The target is the mRNA interferase MazF from Actinomycetes.

Target sequence: MTRSGGPPPQVLRGRIVAAVIDEELGEKYYLVVSNNRRNRRLDDFLAVRLTTSRKPDLDTIVTIDDPQSSWTGAVLCDDIVAIFKSEVTREEGALSPSTMSRVDQALRSALSL

Starting antibody Fv, with its heavy (H:) and light (L:) chains each numbered sequentially: VH: QVQLVQSGAEVKKPGSSVKVSCKASGYLDDDKAISWVRQAPGQGLEWIGGIPLYNDKTNYNAKFQGRVTITVDKSTTTAYMELSSLRSEDTAVYFCARSDLIKNPGALDVWGQGTTVTVSS VL: DIQMTQSPSSLSASVGDRVTITCKASQSIYKKLAWYQQKPGKAPKFLIYAADNLASGVPDRFSGSGSGTDFTLTISSLQPEDFATYFCQQYYDLPWTFGQGTKLEIK

Folding the sequences together gives this model.
């Protein structure tokens, strides 16, 4: 993929972006989970999707239930995707540190680490 | 990019029912909810109820429980609100509105143009 | 039900004025508060969510603040197009409820 002359958006681990990676799926929210050295060097980053709040039985799915957070729903830590920075439509907020700790554990579980 | 387009104005007799439609253009997926809100002439806003698209579990304001039915046809991306046993105080503009269940669940970020329902004897 | 009370019910101001509208919840709603602008004959327009986040396309003269029970909408330099009625809404607990509205008239 060829970069244009304008600066690409900078993405940081723990931040949420809106992106369109599939026109039929549309714009969705994604949590950046790749490390920031990779995020700076490459045109893409690794992310997991936020989706509607369901009560899954899997330890790879993290429910966002902190009343202090504006975010809600669940983080699908077993569905890791690569997203090009050019696919980002908006840069949004971040998850709380406690939620990110649960995401870290769910990612380890998903990858058997 | 989502627009909500509602059905046209209705004039109804007391005791009858009205069904208002709300068609979404663009993406209206399982991460969204549709609410219905009404506004009587010169009055404020009143939440009637809502339906999250990821399940069929509607929520109703207790004031309307038993008189209102909210549904969604996902194949046409159209929400419906049916209000029965109409009275003159049900004369209002009825709005559908969307909320994003992930970012700000319950805030109504896209609104339909409104449907005027007039109940007169 | 959580009651939302706005103050004032109406106010008049001049172009360029700083205007403040308040909204009080009957119990803590944390930051689960939205603000809307409504012009006569139109649907409400989404202005602010989570007490202090501007919706897309809203001019930066609008701002929100507060948490818990006490919330404020501020217009830093009133413009002629800001004539409208403003509503707060809590989305902490069902049923969602609105303030009674504040009518802003431009002198």
């Amino acid at each position: 993929m060829t970069r244009s002359g304008g600066p690409p958006p900078q993405v940081l681990r723990g931040r949420i972006v809106a992106a369109v990676i599939d026109e039929e799926l549309g714009e969705k929210y994604y949590l950046v989970v790749s490390n920031n050295r990779r995020n700076r060097r490459l045109d893409d980053f690794l992310a997991v999707r936020l989706t509607t709040s369901r009560k899954p039985d899997l330890d790879t799915i993290v429910t966002i239930d902190d009343p202090q957070s504006s975010w809600t729903g669940a983080v699908l830590c077993d569905d890791i995707v690569a997203i090009f920075k050019s696919e980002v439509t908006r840069e949004e907020g971040a998850l709380s540190p406690s939620t990110m700790s649960r995401v870290d554990q769910a990612l380890r579980s998903a990858l058997s680490l | 990019q989502v627009q909500l387009v509602q059905s046209g104005a209705e004039v109804k007799k007391p005791g009858s029912s009205v069904k208002v439609s709300c068609k979404a253009s663009g993406y209206l997926d399982d991460d969204k909810a549709i609410s219905w809100v009404r506004q009587a002439p010169g009055q404020g806003l009143e939440w009637i109820g809502g339906i999250p698209l990821y399940n069929d579990k509607t929520n109703y304001n207790a004031k309307f429980q038993g008189r209102v039915t909210i549904t969604v046809d996902k194949s046409t991306t159209t929400a419906y609100m049916e209000l029965s046993s109409l009275r003159s105080e049900d004369t209002a503009v009825y709005f559908c509105a969307r909320s994003d269940l992930i970012k700000n669940p319950g805030a109504l970020d896209v609104w339909g143009q409104g449907t005027t329902v007039t109940v007169s004897s | 039900d959580i009651q939302m009370t706005q103050s004032p019910s109406s106010l008049s101001a001049s172009v360029g004025d700083r205007v403040t509208i308040t909204c009080k919840a009957s119990q803590s709603i944390y930051k689960k508060l939205a603000w809307y602008q409504q012009k006569p004959g139109k649907a409400p327009k989404f202005l602010i969510y989570a007490a202090d986040n501007l919706a897309s396309g809203v001019p930066d003269r609008f701002s929100g603040s507060g948490s818990g029970t006490d919330f404020t909408l501020t217009i830093s330099s009133l413009q002629p197009e800001d004539f409208a009625t403003y509503f707060c809404q809590q989305y902490y607990d069902l049923p969602w409820t609105f303030g009674q509205g504040t009518k802003l008239e431009i002198k």

Every structure and outcome here comes from computational prediction, and none has been measured in an assay.

## H:Y54N and H:I102M

The first variant makes two replacements. H:Tyr54, in CDR-H2, rests against target Thr52. H:Ile102, in CDR-H3, nestles among target Tyr29, Leu50, Thr51, Thr52 and Trp71, and its backbone hydrogen-bonds to that of Thr72.

The variant scores below the starting design, which remains the baseline. No reliable pose emerges, so the loss could come from the smaller asparagine, the more flexible methionine or both.

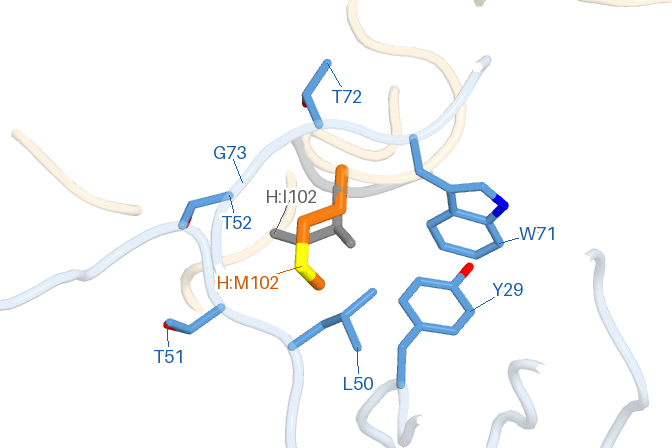
H:I102M beside target Tyr29, Leu50, Thr52 and Trp71, with the old side chain gray, the new one orange and target residues blue. Only one of the repeated predictions is pictured each time, with dashes for its possible hydrogen bonds; only those that persist from model to model count as bonds in the text.

## H:A107Y and L:K32R

H:Ala107, in CDR-H3, has no lasting contact with MazF, while L:Lys32, in CDR-L1, hydrogen-bonds to the backbone of target Ser69.

This pair gives a far poorer predicted binder and is dropped. Both new side chains are larger, so crowding is possible, but the modelled complex is too uncertain to show it.

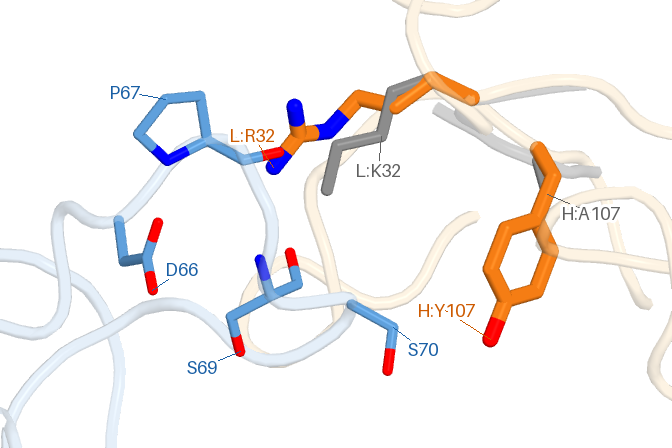
L:K32R and H:A107Y laid onto the baseline's pose, with target Asp66, Pro67, Ser69 and Ser70.

## H:D56G

This replacement removes an acidic CDR-H2 side chain that does not consistently reach the target.

The prediction is essentially unchanged, and the baseline stays. Glycine makes no steady contact either, which suggests that the charge here matters little.

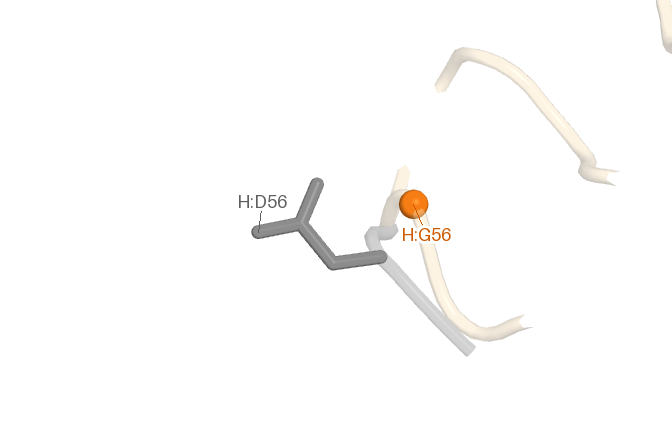
H:D56G, with no target residue near enough to draw.

## H:Y54Q and H:I102Q

Glutamine replaces both H:Tyr54, which lies on target Thr52, and H:Ile102, which sits in the patch around target Tyr29 and Trp71.

The result is expected to be a weaker binder and is set aside. Its pose is unreliable. A polar amide may suit that partly hydrophobic patch less than isoleucine does, though the two replacements cannot be separated.

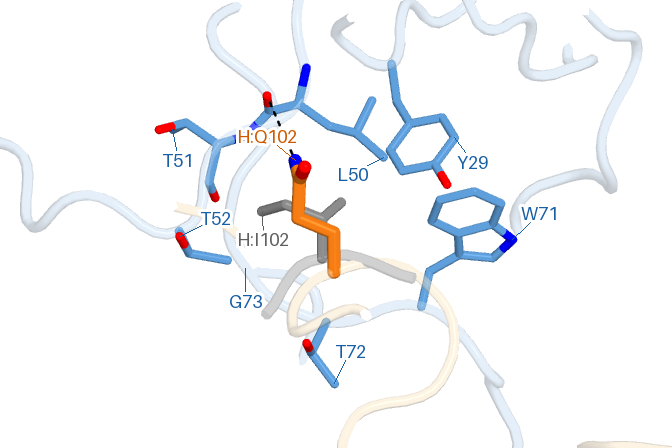
H:I102Q among target Tyr29, Leu50, Thr51, Thr52 and Trp71.

## H:Y54R

Here H:Tyr54 changes alone, trading the ring that touches target Thr52 for a long, positively charged side chain.

The variant scores above the baseline and takes its place. H:Arg54 still lies against target Thr52, but also hydrogen-bonds to it and reaches Ser53. These additions probably outweigh the cost of sitting near another positive charge, target Lys28.

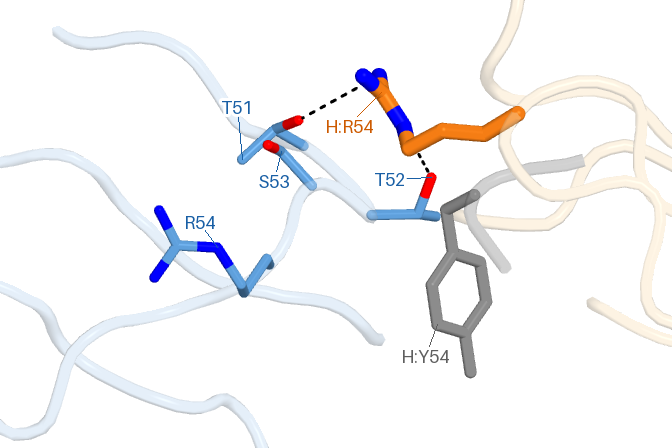
H:Y54R beside the target's Thr51, Thr52, Ser53 and its own Arg54.

## H:R54P

Proline now replaces that arginine, with its hydrogen bond to target Thr52 and its packing against Thr52 and Ser53.

A poorer predicted binder results, so H:Arg54 stays. Proline only grazes target Thr52 and cannot donate a hydrogen bond, which likely explains the drop. Nearby, H:Asp31 stops packing against the same threonine, although the backbone of H:Asp30 gains a hydrogen bond to it.

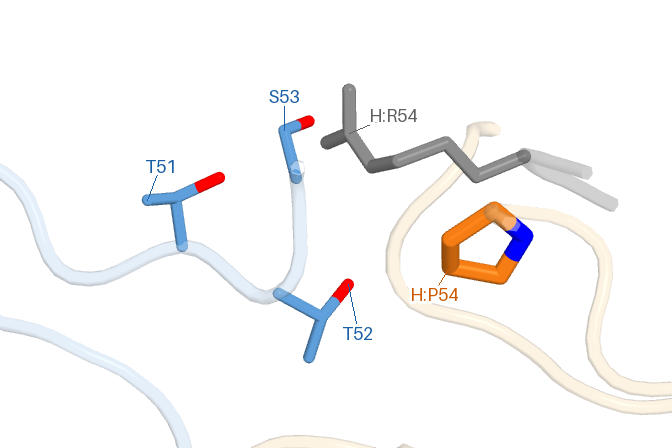
H:R54P next to target Thr51, Thr52 and Ser53.

## H:Y27A and H:I102F

In the baseline, H:Tyr27 of CDR-H1 just brushes target Glu24, Leu25 and Gly26. H:Ile102 occupies its usual patch and hydrogen-bonds through its backbone to target Thr72.

This variant scores far below the baseline and is not kept. H:Ala27 loses touch with the target, while H:Phe102 keeps the same neighbours as isoleucine. Elsewhere, H:Asp31 loses its hydrogen bonds and packing with target Thr52, H:Asp29 comes near the like-charged target Glu27, and H:Asn104 gains a backbone bond to target Ser70. The bulky ring may fit only by shifting the surrounding interface.

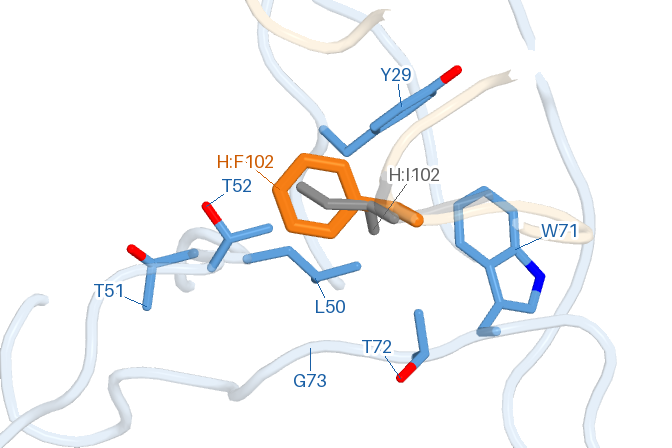
H:I102F with target Tyr29, Leu50, Thr52, Trp71 and Thr72.

## H:Y27S

H:Tyr27, in light contact with target Glu24 through Gly26, becomes serine with no accompanying replacement.

It scores about level with the baseline, which is retained. Serine makes no steady contact, and a backbone hydrogen bond from H:Ile102 to target Thr72 disappears. The ring at H:27 looks dispensable, making phenylalanine the likelier cause of the previous variant's drop.

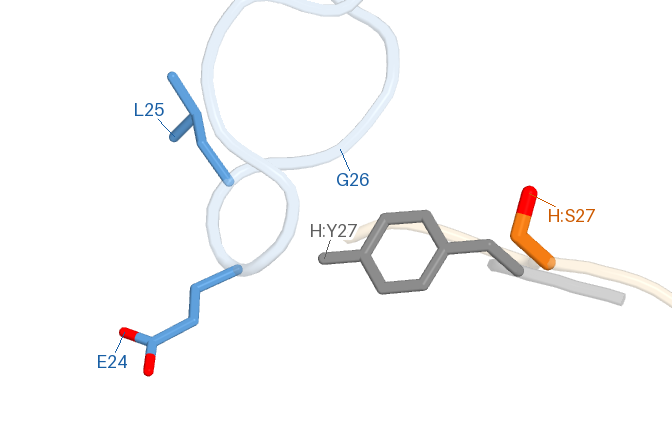
H:Y27S beside target Glu24, Leu25 and Gly26.

## H:I102Y and L:Y30F

Tyrosine replaces H:Ile102 in the patch around target Tyr29 and Trp71. Meanwhile L:Tyr30, a CDR-L1 residue resting on target Pro67, loses its hydroxyl.

The pair is expected to make a much weaker binder, and the baseline holds. There is no dependable pose to inspect. The result fits the idea that aromatic rings are too large for H:102, but the light-chain replacement may contribute.

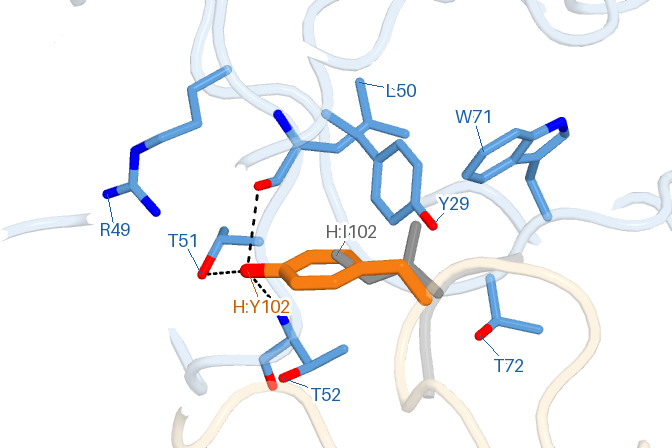
H:I102Y among target Tyr29, Arg49, Leu50, Thr52 and Trp71.

## H:L53I and H:P105A

H:Leu53, in CDR-H2, makes no regular target contact. H:Pro105, in CDR-H3, leans on target Thr72.

Together the replacements give a better predicted binder, and both carry forward. H:Ile53 stays off the target, H:Ala105 only skims target Thr72, and H:Ile102 loses a hydrogen bond to that residue while keeping the backbone-to-backbone one. These contacts do not explain the gain, which might come from altered loop shape.

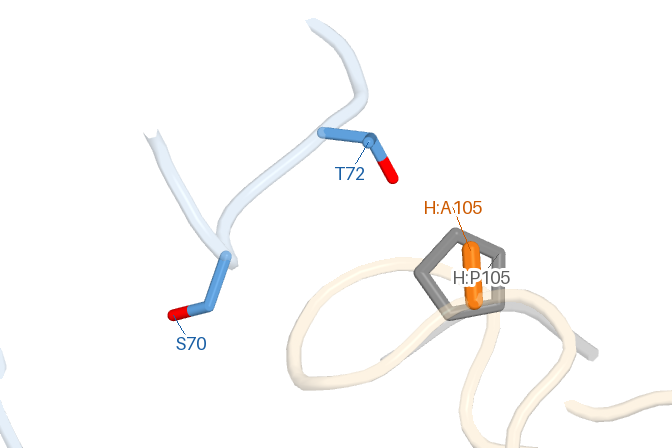
H:P105A near target Ser70 and Thr72.

## H:P52E and H:N104G

H:Pro52, in CDR-H2, has no stable partner on the target, and H:Asn104, in CDR-H3, makes only glancing contact with target Ser70.

The variant scores above the baseline and succeeds it. H:Gly104 forms a backbone-to-backbone hydrogen bond with target Ser70, while H:Glu52 makes no steady contact. H:Lys103 now sits near target Arg90 and loses packing against target Glu92, and H:Tyr27 loses a hydrogen bond to the backbone of target Leu25. Glycine's flexibility may let the loop settle against the target, although neither replacement is tested alone.

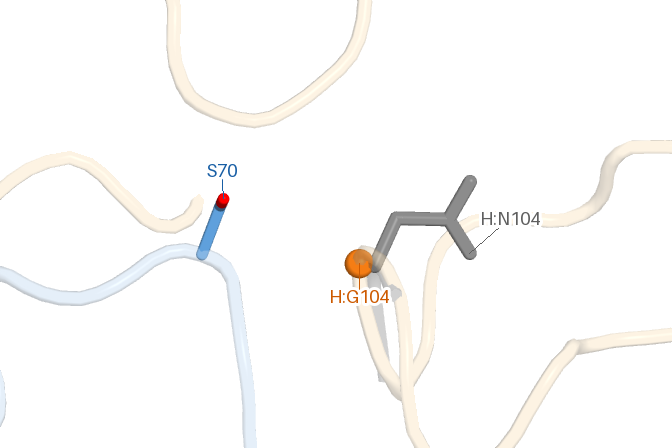
H:N104G beside target Ser70.

## H:A107S and L:Y91H

Neither H:Ala107 in CDR-H3 nor L:Tyr91 in CDR-L3 touches the target consistently.

With both replaced, the design is expected to be a stronger binder and becomes the baseline. The new residues also lack steady target contacts, and L:Lys32 stops packing against target Pro67. The contacts offer no explanation, so any benefit is presumably indirect.

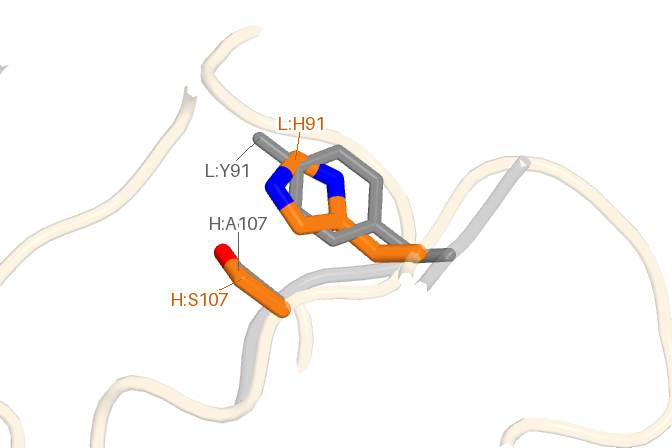
H:A107S and L:Y91H, with no target residue close enough to show.

## H:Y27D and H:K103E

Both replacements introduce acids. H:Tyr27 by now has no steady target contact, whereas H:Lys103, in CDR-H3, lies against target Tyr29 and Trp71 and forms a salt bridge with Glu92, close to Arg90.

The variant falls far below the baseline in predicted binding and is discarded. H:Asp27 stays off the target. H:Glu103 keeps the aromatic packing and hydrogen-bonds to target Tyr29, but places a negative charge beside Glu92. Turning that salt bridge into a repulsion is the likeliest cause.

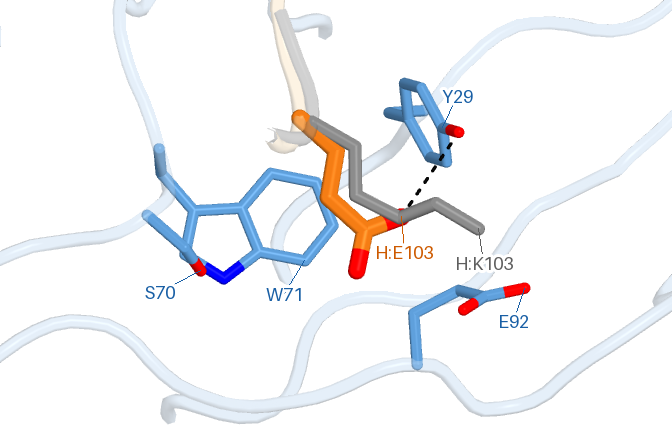
H:K103E with target Tyr29, Ser70, Trp71 and Glu92.

## H:D30H and H:I102Q

H:Asp30, in CDR-H1, lightly touches target Thr52. H:Ile102 still sits among target Tyr29, Leu50, Thr51, Thr52 and Trp71.

This is a poorer predicted binder, so neither replacement is kept. H:His30 makes the same faint contact as before. H:Gln102 hydrogen-bonds to the backbone of target Leu50 but gives up packing against Leu50 and Thr51, while H:Lys103 is no longer close to target Arg90. The polar bond probably fails to repay the lost packing, though histidine may share responsibility.

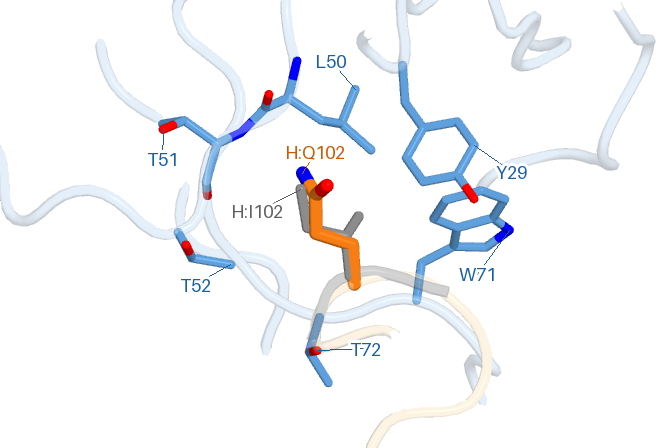
H:I102Q beside target Tyr29, Leu50, Thr51, Thr52, Trp71 and Thr72.

## What MazF wants from a binder

The best design carries H:P52E, H:L53I, H:Y54R, H:N104G, H:P105A, H:A107S and L:Y91H. It is a far better predicted binder than the start, and its interface is modelled with confidence.

Final sequence: VH: QVQLVQSGAEVKKPGSSVKVSCKASGYLDDDKAISWVRQAPGQGLEWIGGIEIRNDKTNYNAKFQGRVTITVDKSTTTAYMELSSLRSEDTAVYFCARSDLIKGAGSLDVWGQGTTVTVSS VL: DIQMTQSPSSLSASVGDRVTITCKASQSIYKKLAWYQQKPGKAPKFLIYAADNLASGVPDRFSGSGSGTDFTLTISSLQPEDFATYFCQQHYDLPWTFGQGTKLEIK

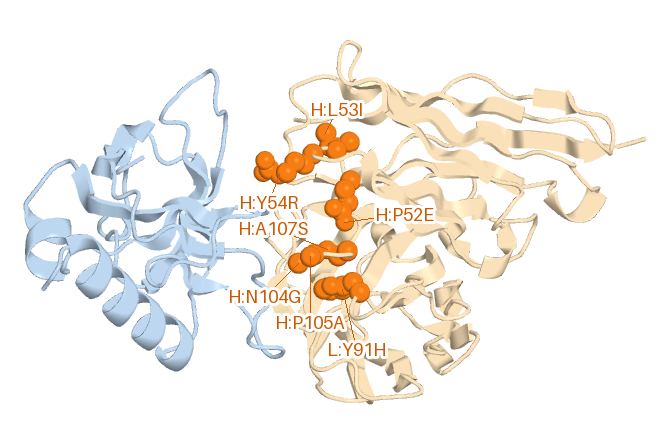
The final complex, with the target pale blue, the binder pale orange and side chains that differ from the start as orange spheres.

The predictions favor an interface centred on CDR-H3. At H:102 they prefer compact, branched isoleucine against target Tyr29, Leu50, Thr51, Thr52 and Trp71. At H:103, lysine offers both a hydrocarbon stem for the target's aromatic rings and a positive tip for its Glu92. Around them, H:Asp100 hydrogen-bonds to target Tyr29, and the loop's backbone bonds to target Ser70 and Thr72. Small residues at H:104, H:105 and H:107 fit well, though each arrives with another replacement.

Outside that loop, polar contacts are favored. H:Asp29 and H:Asp31 form salt bridges with target Lys28, while H:Asp31 and H:Arg54 hydrogen-bond to target Thr52. That arginine is the only gain traced to a single replacement. L:Tyr30, L:Lys32, L:Tyr49 and L:Ala50 line the target's loop at Pro67, Ser69 and Ser70.

The side chains at H:27 and H:56 appear to matter little. The predictions argue against proline at H:54 and, on the evidence of paired replacements, against an acid at H:103 or methionine, glutamine or an aromatic ring at H:102.